The target was an antitoxin protein from Pseudomonadota containing an Xre/MbcA/ParS-like toxin-binding domain. Its binding site was largely helical, with exposed hydrophobic side chains set among charged ones.

Target sequence: MTKKSELELRIDELQILAIETFGTKTMADAWLHKENFALGATPISMAESESSLEEVKKVLSAISYGGVV

The binder was an antibody Fv, starting from: VH: EVQLVQSGAEVKKPGESLKISCKGSGYISTATFIGWVRQMPGKGLEWMGIIAPNRGRTRYSPSFQGQVTISADKSITTAYLQWSSLKASDTAMYYCARFPLIQPSPDSGLWGQGTLVTVSS VL: DIVMTQTPLSSPVTLGQPASISCRSSQSLLKVFGKIYLSWLQQRPGQPPRLLIYEASNRASGVPDRFSGSGAGTDFTLKISRVEAEDVGVYYCMQDDQFPYTFGGGTKVEIK

Co-folded model of the target and the binder:
């Protein structure tokens, strides 16, 4: 069995959260790979650390509750 | 090795309740995106719905909305499919699966072995 | 809901010969960053489904290179270049972009 790295696990989590938030893979994919003003980076690149991942999760949560980010 | 292991076959009567399970190998319960698929005898595949255990959010196919409940246990990597009142037409094989994500990984497209549910008088 | 229609329903094939399975979606499947969220599954007799192809054309891990997927828009094809005995089973296309995810009706590949 190939064990996933911590980075791979964070990327998986972020993808799942984005798909949940946007409802389609197409919209999630577009959002994850577009430079985001609120984050100062592409959301997918923010999976590099736990702290940066938490920043993206906050943005996704705000979108889920009707926030505009 | 990542695996999805489902609970054993069930024989039930109409009107009875049932809860079947799908357990992932234990490395990520909060990052697992588990869906349920029905296959009636001799028929094709039908997507029932999906759950993200870390948030507990569910999305159902319109055909199954209100007919079943999909849930998960965040403390273990287990998802559930349950009926409050079974019908004979619920007789089928039920699979759990991790559907492909945006970025491919070895556990994308992993399917459980299936749980046969038989509902008869 | 996006309806997925497969043809043929049954494909009897001589060992070593090619097979071709078509899948048509009721709506164009969007291509974003070169990706189309269409998958192909194989279900061997008595077994659960197995992912063969994701994103229309990418083989899943461990899938032999005799399997190939192609297509865009509404028309998609799975090809098996040389059918082997182990390829007997039912093949399904699935759109896995837009909720609810939907499957084609299946195509049975069998040895004649």
């Amino acid at each position: 069995m190939t064990k996933k790295s911590e980075l791979e696990l964070r990327i998986d989590e972020l993808q799942i959260l984005a798909i949940e938030t946007f409802g389609t893979k197409t919209m999630a994919d577009a959002w994850l790979h577009k430079e985001n003003f609120a984050l100062g980076a592409t959301p997918i690149s923010m999976a590099e650390s736990e702290s940066s991942l938490e920043e993206v999760k906050k943005v996704l949560s705000a979108i889920s509750y009707g926030g505009v980010v | 090795e990542v695996q999805l292991v489902q609970s054993g076959a069930e024989v039930k009567k109409p009107g009875e309740s049932l809860k079947i399970s799908c357990k992932g190998s234990g490395y990520i319960s909060t990052a697992t995106f588990i869906g349920w698929v029905r296959q009636m005898p001799g028929k094709g595949l039908e997507w029932m719905g999906i759950i993200a255990p870390n948030r507990g959010r569910t999305r159902y196919s319109p055909s199954f909305q209100g007919q079943v409940t999909i849930s998960a246990d965040k403390s273990i990597t287990t998802a559930y499919l349950q009926w409050s009142s079974l019908k004979a037409s619920d007789t089928a094989m039920y699979y759990c699966a991790r559907f492909p994500l945006i970025q491919p990984s070895p556990d994308s497209g992993l399917w459980g072995q299936g749980t046969l549910v038989t509902v008869s008088s | 809901d996006i309806v997925m229609t497969q043809t043929p329903l049954s494909s009897p094939v001589t060992l070593g010969q090619p097979a071709s399975i078509s899948c048509r979606s009721s709506q164009s499947l969007l291509k974003v960053f070169g990706k189309i969220y269409l998958s192909w599954l194989q279900q061997r007799p008595g077994q659960p489904p197995r992912l063969l192809i994701y994103e229309a054309s990418n083989r899943a891990s461990g899938v032999p290179d005799r399997f190939s997927g192609s297509g865009a828009g509404t028309d998609f094809t799975l090809k098996i270049s040389r059918v082997e005995a182990e390829d007997v089973g039912v093949y399904y296309c699935m759109q896995d972009d837009q909720f609810p995810y939907t499957f084609g009706g299946g195509t049975k590949v069998e040895i004649k």

Binder residues carry H: for the heavy chain or L: for the light chain, and unprefixed residues belong to the target. Numbering is sequential along each chain. All structures and shifts in binding were computed, and none was confirmed by measurement.

In the starting model, the heavy-chain loops lay along the target helix bearing Gln15, Ile16 and Ile19, while the light-chain loops gathered around Lys25, Thr26 and Asp29. Each variant was made from and compared with the current lead, initially the starting design.

## Valine at H:54

The first change put valine in place of H:Asn54, a CDR-H2 residue that only grazed Glu13. The variant's engagement with the target was predicted to remain steady, and the lead was kept. Valine made no lasting target contact, suggesting that little depended on this peripheral side chain.

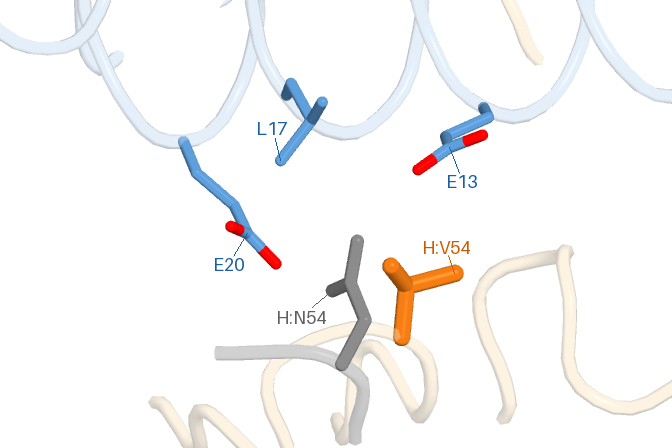
Valine (orange) in place of H:Asn54 (gray), with target residues Glu13, Leu17 and Glu20 in blue. Each close-up shows one of several predicted models, with close polar atoms joined by dashes; the text follows the consensus of the predictions, so the two can differ.

## Leucine at L:37

Leucine went in place of L:Tyr37, which rested against Lys25 from CDR-L1 and hydrogen-bonded to Asp29. The prediction for this pairing with the target was unfavorable. No reliable bound structure emerged, but leucine is shorter and lacks a hydroxyl, so it probably could not serve both partners as tyrosine had.

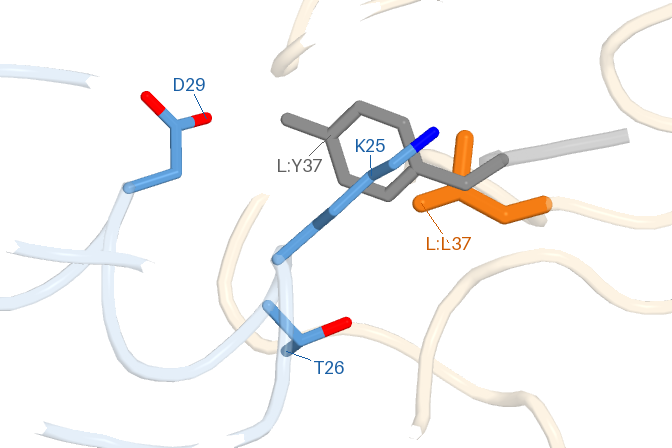
Leucine in place of L:Tyr37, with target Lys25, Thr26 and Asp29.

## Glycine at H:54

Glycine in place of H:Asn54 removed the side chain at the edge of Glu13. Computed affinity roughly matched that of the current lead, which was retained. Glycine brushed Leu9 in a shifted pose, and among other rearrangements H:Arg55 traded its salt bridge with Glu20 for one with Glu50. Such gains and losses may have cancelled out.

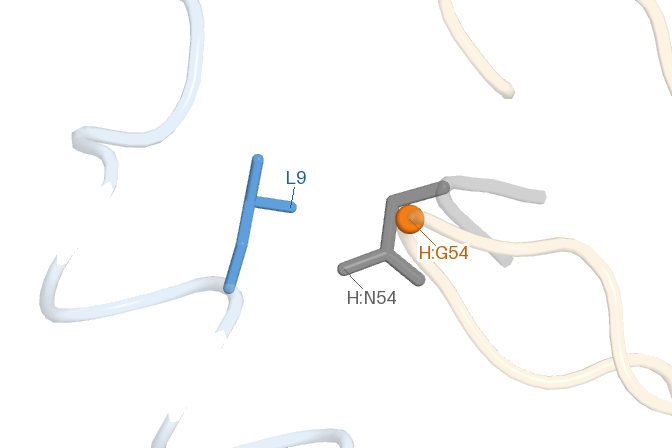
Glycine in place of H:Asn54 near target Leu9, with the old binder laid onto the new pose.

## Lysine at L:37

Lysine was tried in place of L:Tyr37, the partner of Lys25 and Asp29. This variant's modelled engagement with the target faded, and its placement was uncertain. Although lysine could in principle pair with Asp29, it would also bring a positive charge beside Lys25 and give up the ring's packing surface.

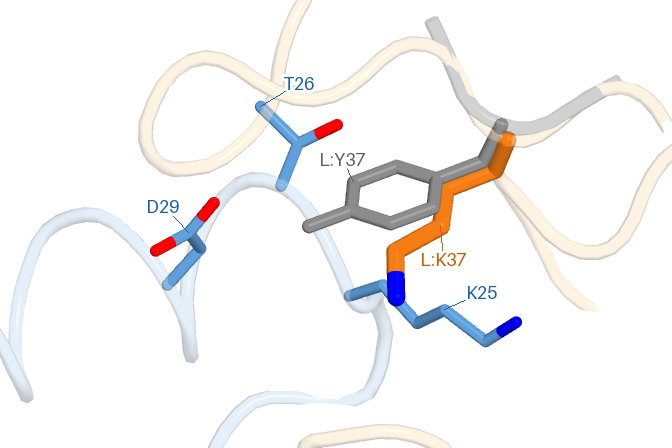
Lysine in place of L:Tyr37, laid onto the earlier pose, with target Lys25, Thr26 and Asp29.

## Histidine at H:102

Histidine went in place of H:Ile102 in CDR-H3. The isoleucine nestled among Gln15, Ile19, Lys25, Ala28 and Asp29, and its backbone hydrogen-bonded to Gln15. For target binding, the change was computed to be unfavorable. The new contacts could not be established, but a flat, polar ring plausibly suited this enclosed spot less well than a branched hydrocarbon.

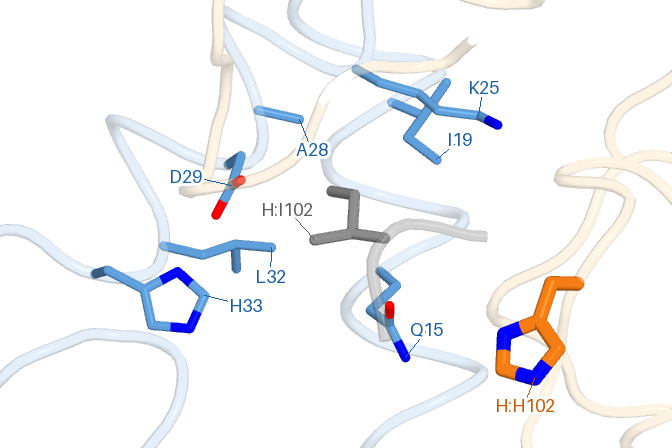
Histidine in place of H:Ile102, laid onto the earlier pose, with target Gln15, Ile19, Lys25, Ala28 and Asp29.

## Glutamate at L:37

Glutamate in place of L:Tyr37 put an acid where the ring had met Lys25 and the hydroxyl had bonded to Asp29. Predicted affinity decreased relative to the current lead. The model settled on no dependable arrangement; any attraction to Lys25 may have been outweighed by lost packing and repulsion from Asp29.

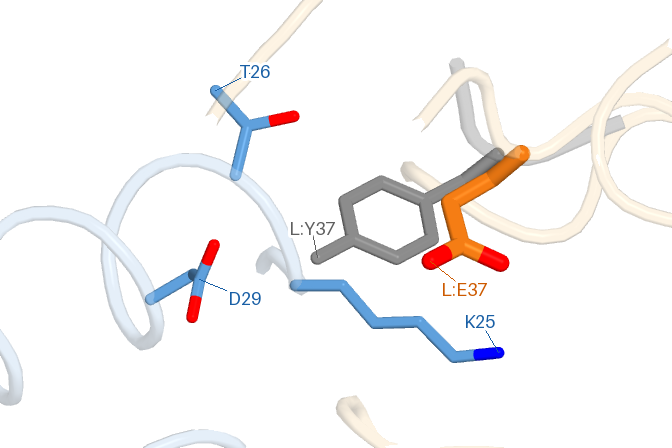
Glutamate in place of L:Tyr37, with target Lys25, Thr26 and Asp29.

## Glutamine at L:96

Glutamine was put in place of L:Asp96, a CDR-L3 residue that held Lys25 through packing, a salt bridge and a hydrogen bond from its own backbone. The variant's engagement with the target was expected to weaken. Its bound geometry was unresolved, but a longer, neutral amide cannot make that salt bridge, which probably mattered.

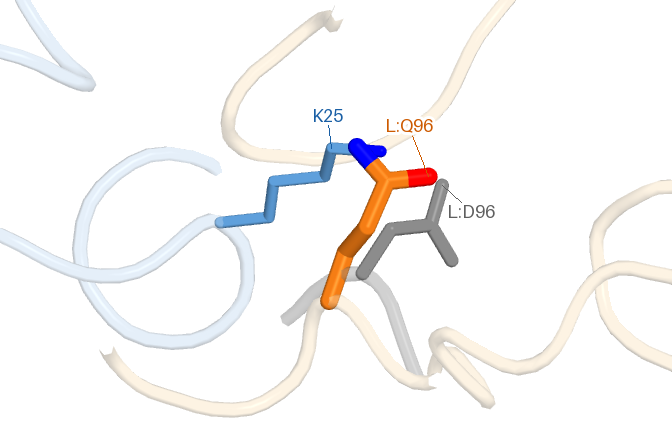
Glutamine in place of L:Asp96, laid onto the earlier pose, with target Lys25.

## Serine at H:102

This variant had serine in place of H:Ile102, the residue tucked between Gln15, Ile19, Lys25, Ala28 and Asp29. The predicted effect on binding was unfavorable. No trustworthy pose was obtained, though a small, polar serine would presumably leave the hydrophobic surfaces of Ile19 and Ala28 poorly covered.

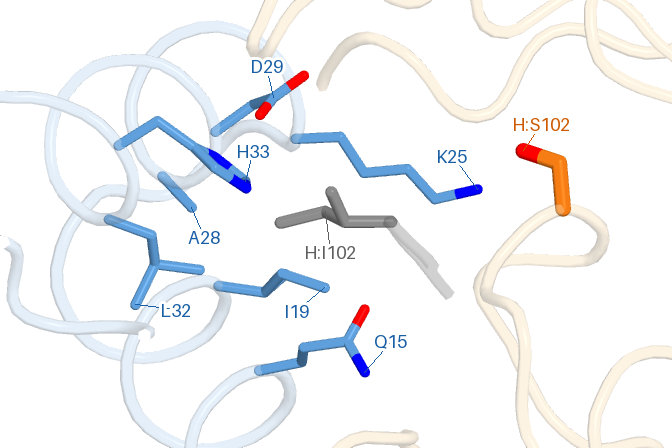
Serine in place of H:Ile102, laid onto the earlier pose, with target Gln15, Ile19, Lys25, Ala28 and Asp29.

## Tryptophan at H:33

Tryptophan went in place of H:Phe33, whose ring in CDR-H1 lay against Ile16, Ile19 and Glu20. Modelled affinity increased, and this variant became the current lead. Tryptophan kept the contacts with both isoleucines but not with Glu20. Its broader ring may have covered the hydrophobic patch more fully, a reminder that touching more residues need not mean fitting better.

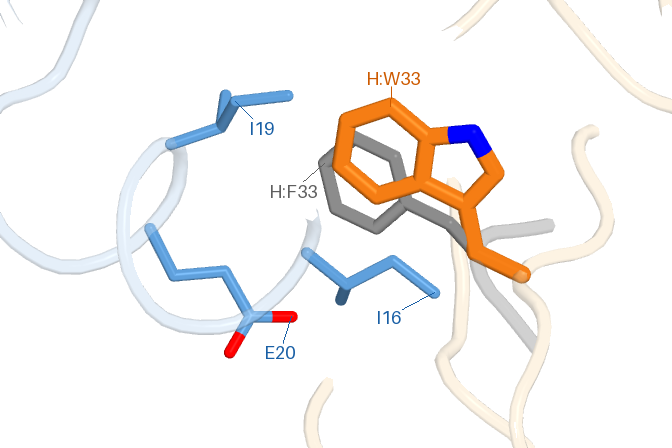
Tryptophan in place of H:Phe33, with target Ile16, Ile19 and Glu20.

## Histidine at H:103

With H:Trp33 carried forward, histidine was tried in place of H:Gln103, whose backbone in CDR-H3 hydrogen-bonded to Gln15. Predicted engagement with the target held about level, so the change was not kept. Histidine preserved the bond, and both it and H:Leu101 gained packing against Gln15. A bond made by the backbone can survive a side-chain swap, which may explain the tolerance.

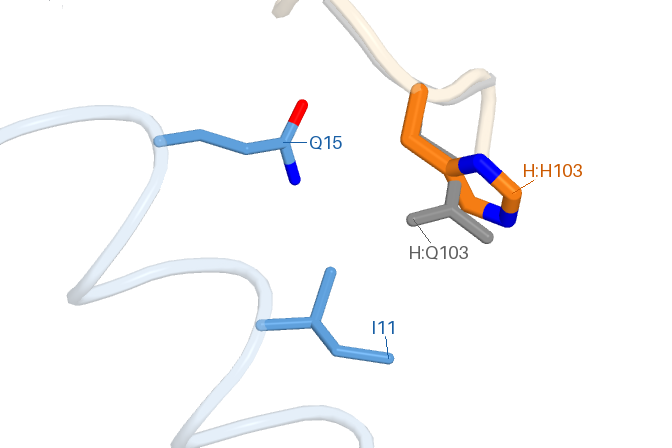
Histidine in place of H:Gln103, with target Ile11 and Gln15.

## Glutamine at L:37

Glutamine in place of L:Tyr37 offered a neutral amide to the tyrosine's partners, Lys25 and Asp29. The computed effect was strongly unfavorable. Glutamine touched and hydrogen-bonded to Lys25, but the link to Asp29 vanished, the pose moved, and H:Ile102 lost its backbone bond to Gln15. Together with the earlier replacements, this suggested that tyrosine's ring and hydroxyl helped position the whole binder.

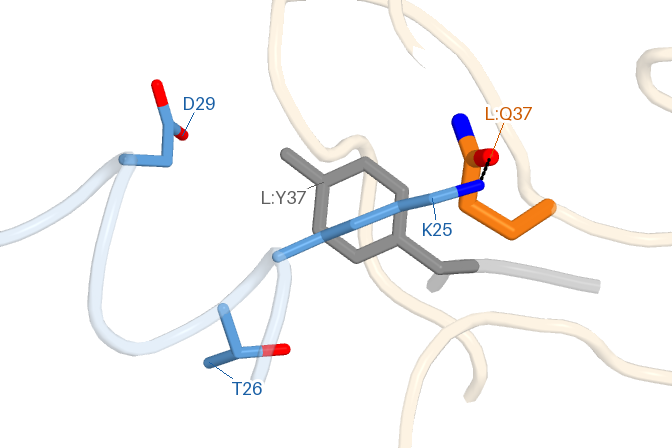
Glutamine in place of L:Tyr37, with target Lys25, Thr26 and Asp29.

## Aspartate at H:33

Aspartate went in place of H:Trp33, which covered Ile16 and Ile19. Predicted affinity fell far below that of the current lead, and the complex could not be modelled with confidence. A small, charged group is costly to bury against hydrocarbon, so the result fit a preference for a large hydrophobic ring here.

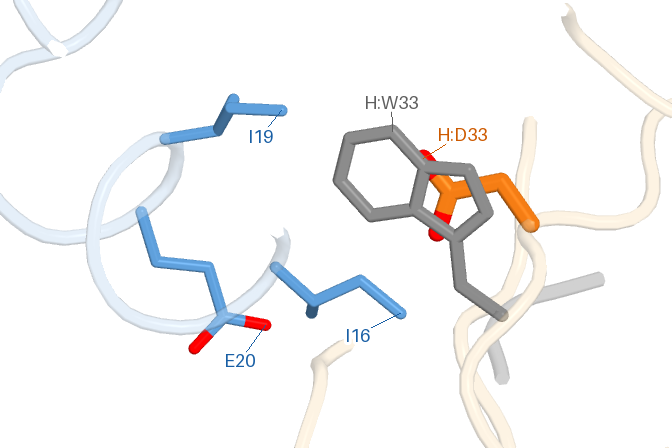
Aspartate in place of H:Trp33, with target Ile16, Ile19 and Glu20.

## Glutamate at L:96

Glutamate in place of L:Asp96 lengthened by one carbon the residue that held Lys25 with a salt bridge and a backbone hydrogen bond. The variant's engagement with the target was predicted to fade sharply. There was no reliable structure to inspect, but since the charge was unchanged, the position probably depended on aspartate's exact reach.

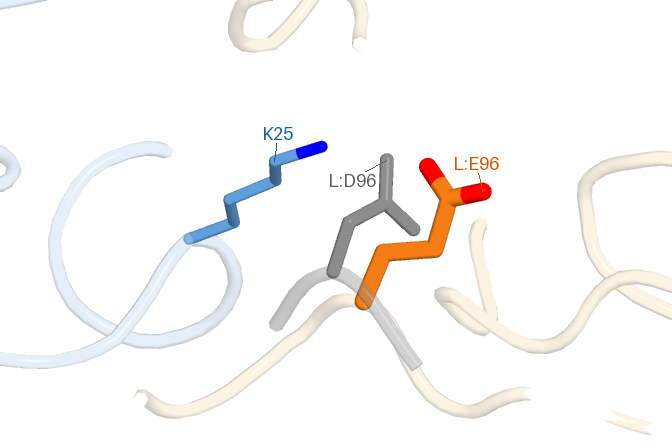
Glutamate in place of L:Asp96, with target Lys25.

## Aspartate at H:32

Aspartate was put in place of H:Thr32, a CDR-H1 residue in light contact with Lys4, Asp12 and Ile16. The modelled effect on binding was unfavorable. Aspartate found no stable partner, the binder shifted, and H:Ile102 lost both its bond to Gln15 and its packing against Lys25. Repulsion from Asp12 may have contributed to the displacement.

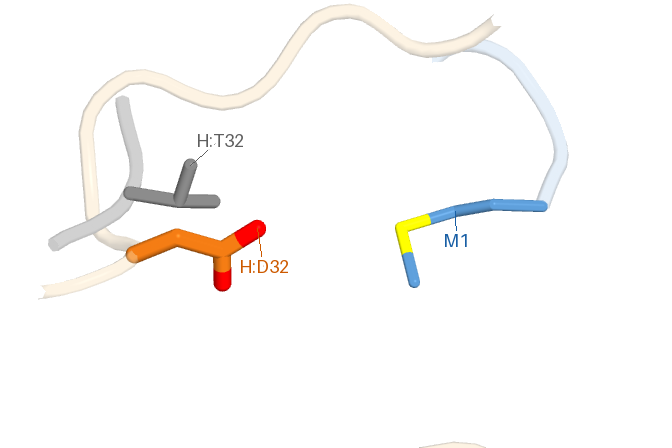
Aspartate in place of H:Thr32, with target Met1 and the old binder laid onto the new pose.

## Proline at L:30

Proline went in place of L:Leu30, which leaned on Thr26 from CDR-L1. Computed affinity rose relative to the current lead, and this variant took over. Proline also rested on Thr26, while H:Leu101 gained contact with Gln15. The local contacts did not explain the gain, although proline's restricted backbone may have steadied the loop in a suitable shape.

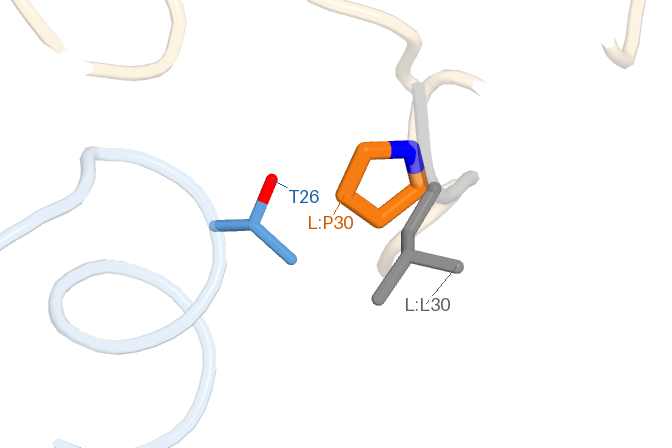
Proline in place of L:Leu30, with target Thr26.

## Tryptophan at L:33

On the lead carrying H:Trp33 and L:Pro30, tryptophan was tried in place of L:Phe33, a CDR-L1 residue lying against Asp29, Ala30 and His33. Engagement with the target was expected to stay much the same, and phenylalanine was retained. Tryptophan kept those contacts, reached Lys34 and hydrogen-bonded to the backbone of Asp29. Phenylalanine perhaps already supplied most of the useful packing.

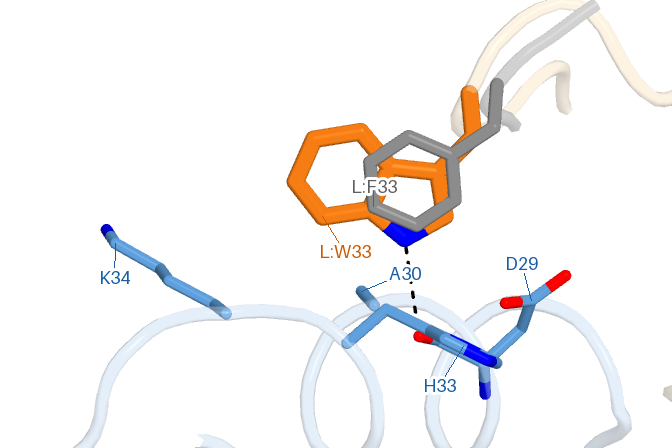
Tryptophan in place of L:Phe33, with target Asp29, Ala30, His33 and Lys34.

## Glutamate at H:101

Glutamate went in place of H:Leu101, a CDR-H3 residue packed against Asp12, Gln15 and Ile16. The prediction for target binding was favorable, making this variant the current lead. Glutamate gave up that packing and sat near the like-charged Asp12. Elsewhere, H:Ser29 gained contact with Lys4, H:Gln103 moved its packing from Gln15 to Ile11, and H:Tyr27 left Thr2. These adjustments may have helped, but the contacts did not account for the improvement.

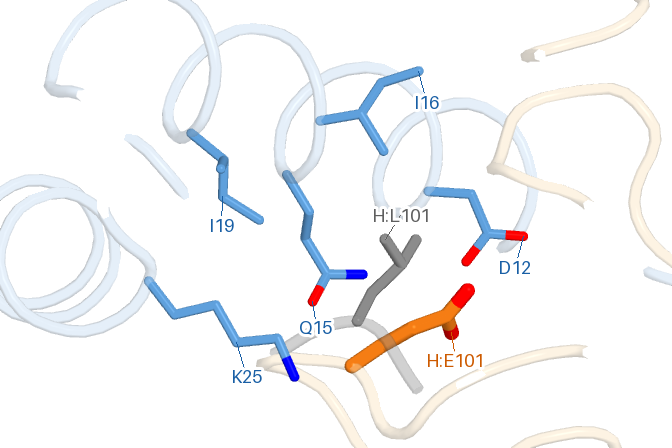
Glutamate in place of H:Leu101, with target Asp12, Gln15, Ile16, Ile19 and Lys25.

## The resulting design

The best design overall combined H:Trp33, H:Glu101 and L:Pro30. It was predicted to bind far better than the starting design, and its interface was modelled with confidence.

Final sequence: VH: EVQLVQSGAEVKKPGESLKISCKGSGYISTATWIGWVRQMPGKGLEWMGIIAPNRGRTRYSPSFQGQVTISADKSITTAYLQWSSLKASDTAMYYCARFPEIQPSPDSGLWGQGTLVTVSS VL: DIVMTQTPLSSPVTLGQPASISCRSSQSLPKVFGKIYLSWLQQRPGQPPRLLIYEASNRASGVPDRFSGSGAGTDFTLKISRVEAEDVGVYYCMQDDQFPYTFGGGTKVEIK

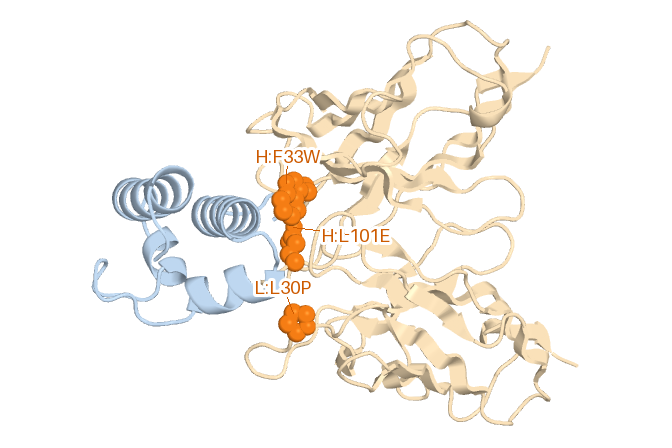
The whole final complex, with the target pale blue, the binder pale orange and the side chains that differ from the start as orange spheres.

## What the target favored

On the heavy chain, the predictions favored hydrophobic cover for the target's helical face: a broad aromatic ring at H:33 over Ile16 and Ile19, and isoleucine at H:102 between Ile19 and Ala28. On the light chain, they favored a precise fit around Lys25 and Asp29, with tyrosine at L:37 and the short acid aspartate at L:96. Proline at L:30 and glutamate at H:101 were also preferred, for less certain reasons.

The changes tried at H:54, H:103 and L:33 made little predicted difference, even when they added contacts. The predictions argued against polar replacements at H:102, aspartate at H:32 or H:33, giving up the tyrosine at L:37, and lengthening the side chain at L:96, even with its charge preserved.